Side-chain requirements of an antibody Fv against the BAZ1A bromodomain

This site on the BAZ1A bromodomain poses a problem of mixed chemistry. A binder must cover a tryptophan, accommodate both acidic and basic side chains, and replace the water around a polar loop with suitably placed hydrogen bonds. The structures and binding effects described here may be plausible, but all are computed and none is measured.

Target sequence: GGVHELSAFEQLVVELVRHDDSWPFLKLVSKIQVPDYYDIIKKPIALNIIREKVNKCEYKLASEFIDDIELMFSNCFEYNPRNTSEAKAGTRLQAFFHIQAQKL

Starting Fv: VH: QVQLQESGPGLVKPSQTLSLTCTVSGYSISSGYYWHWIRQHPGKGLEWIGSIHHSGDTDYNPSLKSLVTISADTSKNQFSLKLSSVTAADTAVYYCARTDYYLGSHRFGMDVWGQGTTVTVSS VL: DIQMTQSPSSVSASVGDRVTITCKASQSISYYVAWYQQKPGKAPEPLIYDASSLESGVPSRFSGSGSGTDFTLTISSLQPEDFATYYCQQSYSTPYTFGQGTKLEIK

Folding the sequences together gives this model.
Amino acid sequence: GGVHELSAFEQLVVELVRHDDSWPFLKLVSKIQVPDYYDIIKKPIALNIIREKVNKCEYKLASEFIDDIELMFSNCFEYNPRNTSEAKAGTRLQAFFHIQAQKL
Amino acid sequence: QVQLQESGPGLVKPSQTLSLTCTVSGYSISSGYYWHWIRQHPGKGLEWIGSIHHSGDTDYNPSLKSLVTISADTSKNQFSLKLSSVTAADTAVYYCARTDYYLGSHRFGMDVWGQGTTVTVSS
Amino acid sequence: DIQMTQSPSSVSASVGDRVTITCKASQSISYYVAWYQQKPGKAPEPLIYDASSLESGVPSRFSGSGSGTDFTLTISSLQPEDFATYYCQQSYSTPYTFGQGTKLEIK
């Protein structure tokens, strides 16, 4: 990725953060609030971390950026059953992401 | 100041469809996160009937799923409940309620409730 | 469905007392618990969201705690206006469910 591709990653992350279903994904899950989370989820990731990686130019390929975002959703669906508030938010945000990612 | 107000008939005959409307003032229905219907049976606790997400997605209590429809009319700033084939067991006080969203956080719980409307199902 | 079981079903207390009401979920629900106060003939009024966060305008004598399956609502110094029925509610998964209520009465 060149400067334009990194700008596109930043714009997409901003749109994800502004989406009202982003709340489960803004920051890493608190071990205090959810004690067993890190026993189940081994590769935790969140939008604030992805945004930092974009800012630090840590993504060399668009596929690496997409993989981190898809990991974020996969973690959500692995930890949370489909009828939970978090999984429902994840389903809607992932659908939005897939639409926005077509523009990369 | 957000206000929710239930309206509809207080008496419904068995086998008919119960129709209720929640009118929202001081807040756009499209800005909210979830819009709920809850009922409270005489001498009993609270039962969640279902909700509508601001995108139009609905979710219903499985005990009522085939009988309930929740819809929204953004032009009137209203959302509605239809419960078909009612029986005496559907006699209750019906409430509408909101779960709000705040950018950067979530607030699970129903932060604004209507006053409630009593519905009696009787022949 | 996730069952929310409240204890006690009723409590008699005096003004100034510390009152604790508990709510137990039939499975882990993280911190997705709300608490409501309901007075006769009135709609429930929100007190606590996300297990421990006070709703706007709620007096600081109310507090909530817990995560996982065990949650509490505490009133640190009971006031005359606090005599009501209290409900917990989980918002972790649908159908959303309420506890059966705890009636707080003046001794």

Numbering is sequential along each chain. Binder residues are marked VH or VL, and unmarked residues belong to the target.

Initially, VH Tyr33, His54 and Tyr101 surround the target's Asp20, while aromatic residues from both chains cover Trp23. VH Tyr34 and VH His53 hydrogen-bond to Arg92, VH Asp59 pairs with Lys88, and the CDR-L3 backbone bonds to Asn83 and Ser85. Each design is built on and compared with the reference, the best design so far, beginning with this Fv.

1. VH H53E and H54K with VL T94Q are predicted to be strongly deleterious, and the reference stands. The original residues hydrogen-bond to Arg92, to Asp20, and to Asn83 and Lys88, respectively. Although the new charges look complementary to Arg92 and Asp20, the variant cannot be placed reliably on the target, so its contacts offer no explanation.

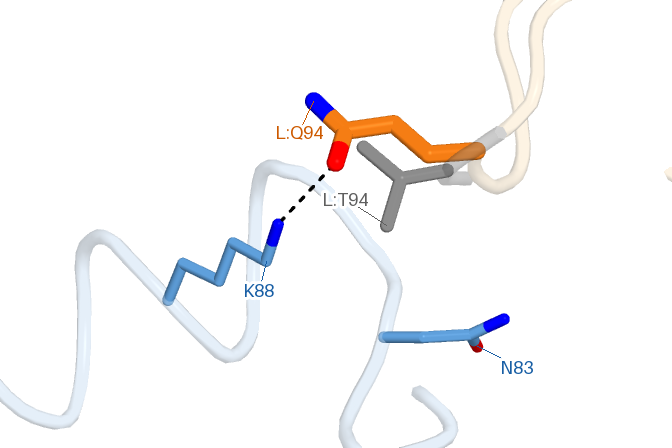
VL T94Q is shown with the old side chain in gray, the new one in orange, and target Asn83 and Lys88 in blue. These views use one predicted model apiece and draw its polar contacts as dashes; the text goes by what most predictions agree on, which may be fewer bonds.

2. With VH H54R, L103W and F108Y and VL S91F, predicted affinity increases, and this design becomes the reference. VH Arg54 replaces a hydrogen bond to Asp20 with a salt bridge, a plausible but not isolated source of the gain. VH Tyr108 keeps Trp23 but leaves Ser85, VH Trp103 finds no stable partner, and VL Phe91 preserves the backbone bond to Ser85. VL Thr94 loses its bond to Lys88.

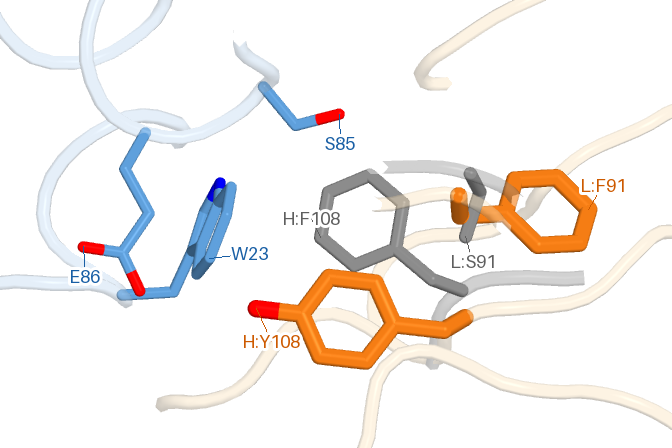
VH F108Y and VL S91F are shown beside target Trp23, Ser85 and Glu86.

3. The pair VL Y31S and T94Y is strongly disfavored by the calculation and is discarded. In the reference, VL Tyr31 rests on Gln33 and VL Thr94 makes backbone hydrogen bonds with Asn83; the variant has no dependable binding geometry. A bulky ring may prevent the close approach those bonds require, although the two changes are not separated here.

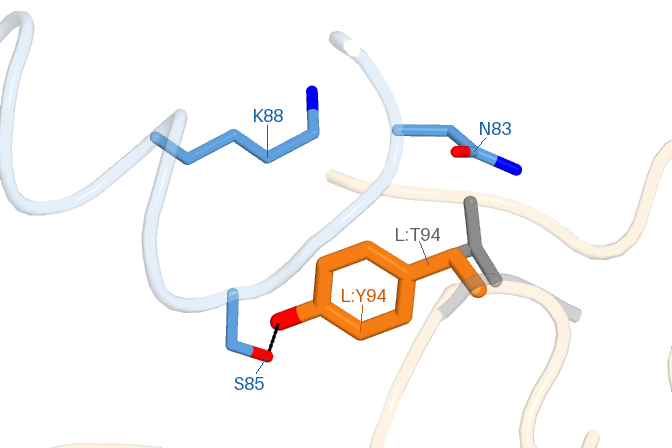
VL T94Y is shown with target Asn83, Ser85 and Lys88.

4. VL S93Q alone is predicted to be neutral and is not retained. Glutamine lies against Asn83 and Thr84 as serine does, suggesting that extra length adds little. New polar contacts elsewhere, including a salt bridge from VH Asp57 to Arg92, bring no net advantage as VH Tyr33 withdraws from Asp20.

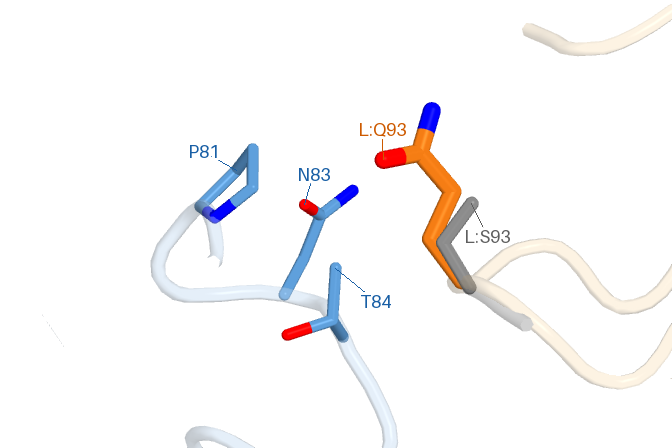
VL S93Q appears next to target Pro81, Asn83 and Thr84.

5. VH G104S with VL Y31S leaves predicted affinity essentially unchanged, and the reference stays. VL Ser31 only grazes Gln33, and VH Ser104 loses glycine's marginal contact with Leu26. The ring of VL Tyr31 thus seems dispensable, which points to VL T94Y as the likelier liability in design 3.

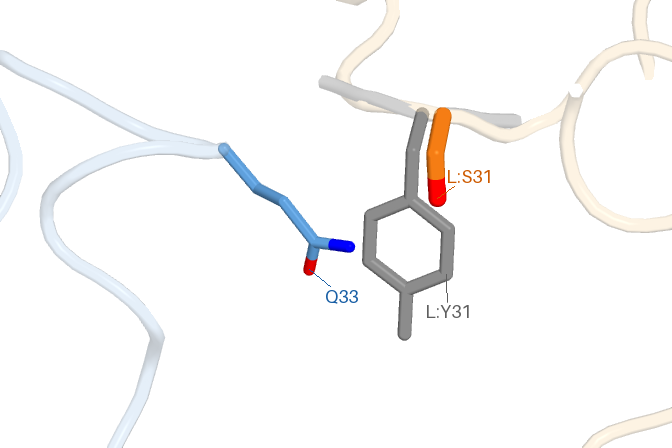
VL Y31S is shown beside target Gln33.

6. Combining VL Y31S and Y92W is predicted to be beneficial, and both changes enter the reference. VL Trp92 keeps the Thr84 contact and the main-chain bond with Ser85, while its larger ring also reaches Tyr79. Since VL Ser31 again gives up most of the Gln33 contact, the added aromatic packing is the more probable cause.

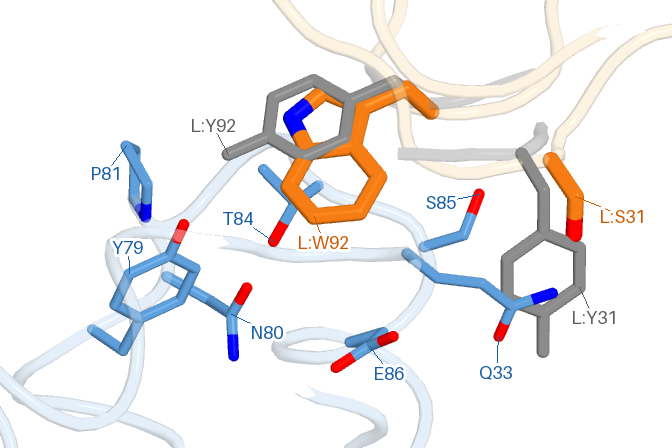
VL Y92W and Y31S are shown with target residues including Gln33, Tyr79, Thr84 and Ser85.

7. The design carrying VL S30R, F91W and W92Y is expected to be a stronger binder and becomes the reference. Where serine only brushes the target, VL Arg30 lies against Val34, hydrogen-bonds to Asn80 and forms a salt bridge with Glu86. VL Trp91 keeps the backbone bond to Ser85, and VL Tyr92 relinquishes Tyr79. Arginine's reach and charge suit this patch, but VH Trp103 also settles onto Val17 and Leu26, so the gain may be shared.

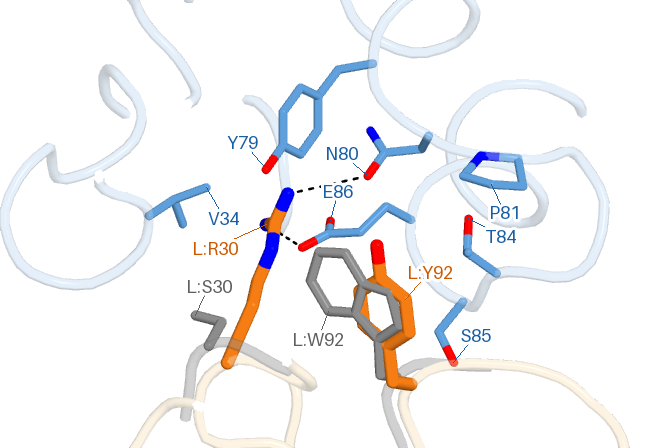
VL W92Y and S30R appear among target residues including Val34, Tyr79, Asn80 and Glu86.

8. For VL S31T with W91F, the predicted effect is negative, and neither is adopted. VL Thr31 gains contact with Gln33 and VL Phe91 still bonds to Ser85. However, VH Trp103 leaves Val17 and VH His53 loses its hydrogen bond to Arg92, although other VH contacts form. The larger ring at VL 91 may help indirectly, by positioning the VH loops.

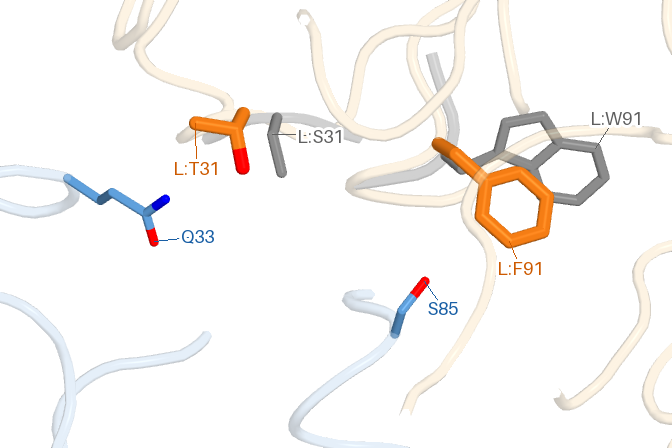
VL W91F and S31T are shown with target Gln33 and Ser85.

9. Predicted affinity decreases with VH W103E and Y108M plus VL R30N and Y32E, so the reference is kept. VH Glu103 abandons Val17, Arg18 and Leu26, and VH Met108 scarcely reaches Trp23 or Ser85. VL Asn30 retains Val34 but loses Asn80 and Glu86, while VL Glu32 replaces a hydrogen bond to Glu86 with a nearby like charge. Lost packing and repulsion probably both contribute.

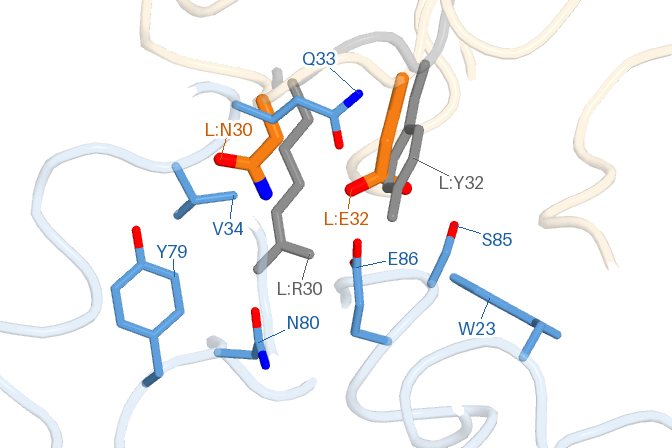
VL R30N and Y32E are drawn with target residues including Trp23, Val34, Asn80 and Glu86.

10. VL S28Y, S31T and W91F together are predicted to be neutral and are not carried forward. Unlike serine, VL Tyr28 engages the target, bonding to the Gln33 backbone and resting on Pro35. VL Thr31 has no lasting contact, and VL Phe91 keeps its bond to Ser85. Only the tyrosine distinguishes this from design 8, so it appears to offset that penalty.

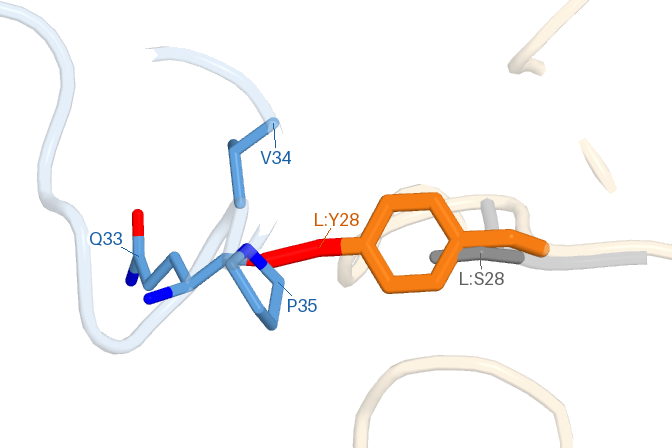
VL S28Y is shown near target Gln33, Val34 and Pro35.

11. The calculation favors VH Y102E, H106M and Y108F with VL S31T, giving a new reference. VH Met106 takes over histidine's contact with Trp23, and VH Phe108 keeps Trp23 and Ser85. Neither VH Glu102 nor VL Thr31 engages the target, and VL Arg30 loses its bond to Asn80. Less polar surroundings may suit the indole of Trp23, but the contacts do not establish a cause.

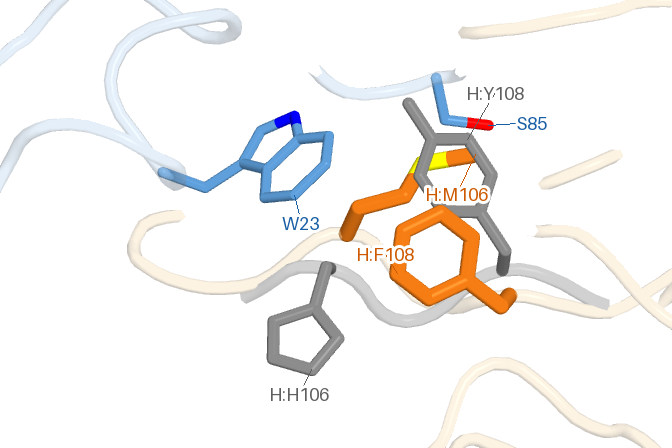
VH Y108F and H106M are shown against target Trp23 and Ser85.

12. VH Y101F and M106F with VL S93A have no clear predicted effect and are set aside. VH Phe101 still meets Asp20, and VL Ala93 still meets Asn83 and Thr84, suggesting that neither hydroxyl is needed. VH Phe106 keeps Trp23 and gains Ser85 as VH Phe108 loses it, so packing seems mainly redistributed.

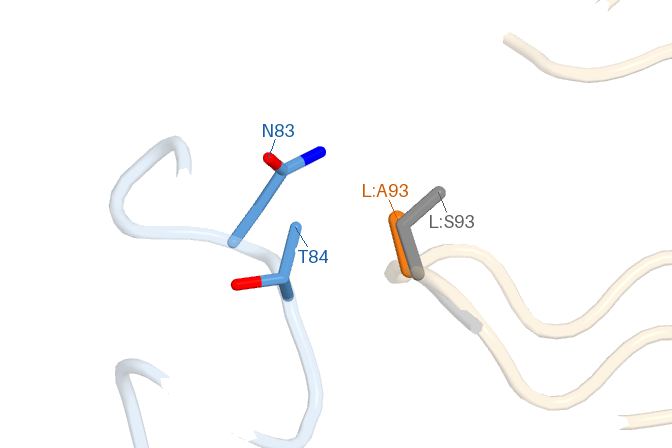
VL S93A is shown beside target Asn83 and Thr84.

13. With VH Y33R, H53Y and F108H and VL Y32R and S93N, the Fv is expected to be a much weaker binder, and the reference is unchanged. The replaced residues span the site: VH Tyr33 bonds to Asp21 and Trp23, VH His53 to Arg92 and VL Tyr32 to Glu86, while the others supply packing. No reliable complex emerges, so the cost may reflect disruption of several aromatic contacts but cannot be assigned to any one.

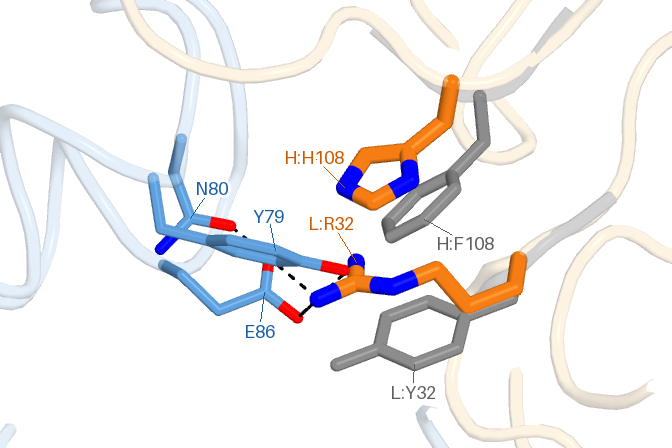
VL Y32R and VH F108H appear with target Tyr79, Asn80 and Glu86, the old binder superimposed on the new pose.

14. VH S105E, M106H and G109A are predicted to be neutral as a group and are not kept. VH His106 contacts Trp23 as methionine does, VH Glu105 loses serine's faint contact with that ring, and VH 109 remains out of contact. VH Trp103 leaves Leu26 without evident net cost.

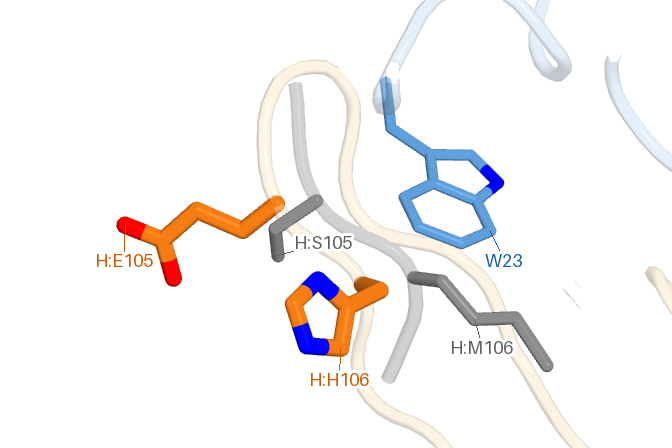
VH M106H and S105E are shown with target Trp23.

15. VH M106H with VL S28Y is slightly disfavored by the calculation, and the reference holds. VH His106 maintains the Trp23 contact, but VH Trp103 again leaves Leu26. VL Tyr28, like the serine it replaces, finds no stable partner here, so its contacts in design 10 seem to depend on the surrounding sequence.

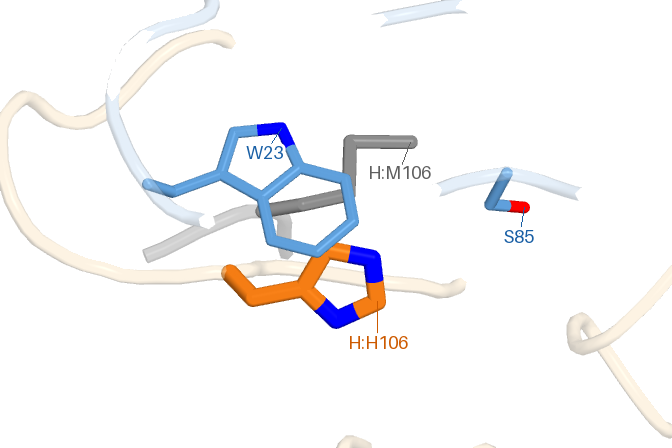
VH M106H is drawn beside target Trp23 and Ser85.

16. Predicted affinity is about the same with VH M106F and VL S93A, which leaves the reference in place. VH Phe106 covers Trp23 and again takes Ser85 from VH Phe108, while VL Ala93 preserves serine's packing. Arg92 gains VH Asp57 as a partner but loses VH Tyr34. The similar outcome of design 12 suggests that VH Y101F matters little.

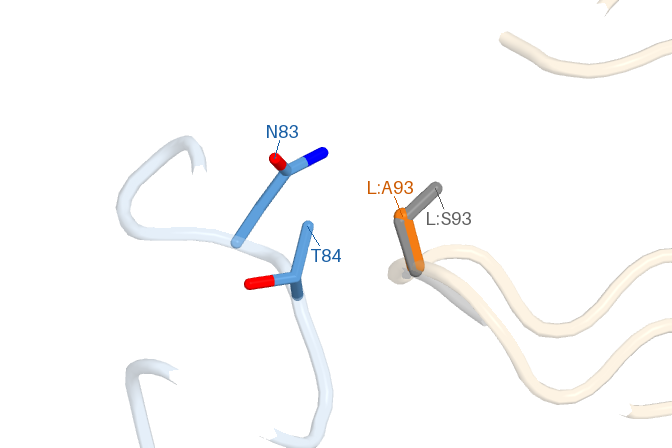
VL S93A appears with target Asn83 and Thr84.

17. For VH S105T, M106F and M110L with VL E55Q and S93A, the predicted effect is positive, and the changes are adopted. VH Phe106 retains Trp23, and VL Ala93 retains Asn83 and Thr84. Comparison with design 16 implicates VH Thr105, VH Leu110 and VL Gln55 as a group, yet none holds a target contact. They may influence loop conformation or chain pairing, but the contacts leave the gain unexplained.

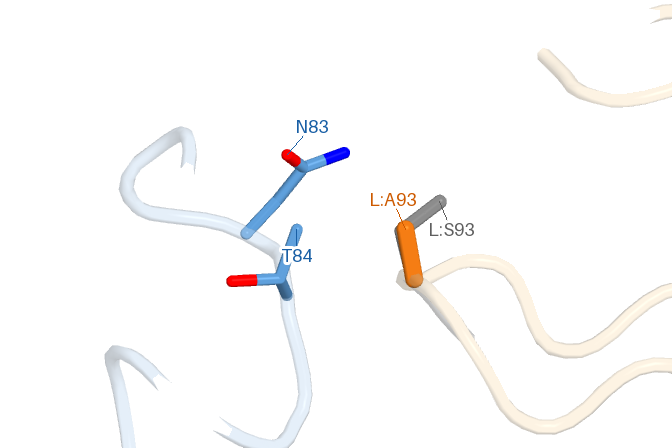
VL S93A is drawn against target Asn83 and Thr84.

Design 17 is the best overall, with a confidently modelled interface and much stronger predicted binding than the start. It carries VH H54R, Y102E, L103W, S105T, H106F and M110L, and VL S30R, Y31T, E55Q, S91W and S93A.

Final Fv: VH: QVQLQESGPGLVKPSQTLSLTCTVSGYSISSGYYWHWIRQHPGKGLEWIGSIHRSGDTDYNPSLKSLVTISADTSKNQFSLKLSSVTAADTAVYYCARTDYEWGTFRFGLDVWGQGTTVTVSS VL: DIQMTQSPSSVSASVGDRVTITCKASQSIRTYVAWYQQKPGKAPEPLIYDASSLQSGVPSRFSGSGSGTDFTLTISSLQPEDFATYYCQQWYATPYTFGQGTKLEIK

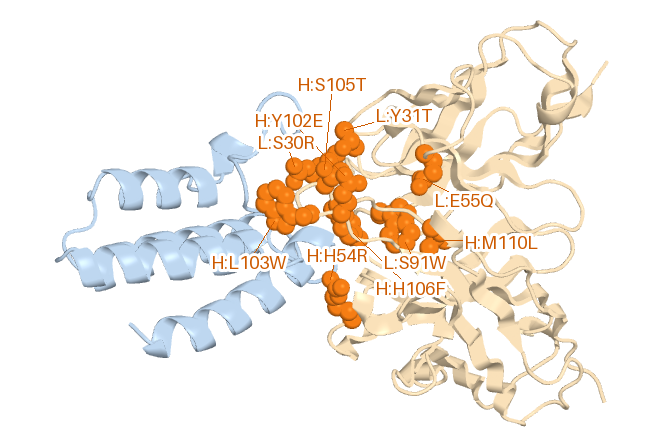
The final complex is shown with the target in pale blue, the binder in pale orange, and side chains that differ from the start as orange spheres.

The predictions favor a binder that covers Trp23 with nonpolar side chains, here phenylalanines at VH 106 and 108, and places VH Trp103 over Val17, Arg18 and Leu26. They also favor complementary charges: VH Arg54 for Asp20, VL Arg30 for Glu86, and the unvaried VH Asp59 for Lys88. Hydrogen-bonding aromatics are retained at VH 33 for Asp21 and Trp23, at VH 34 and 53 for Arg92, and at VL 32 for Glu86. CDR-L3 holds Asn83 and Ser85 largely through its backbone, with tryptophan preferred at VL 91, an aromatic at VL 92, some freedom at VL 93 and threonine at VL 94.

The calculation disfavors designs that enlarge VL Thr94, put an acid beside Glu86, or replace several interface aromatics with charged or polar residues. Because most changes are made in groups, these preferences are better supported as combinations than as rules for single positions.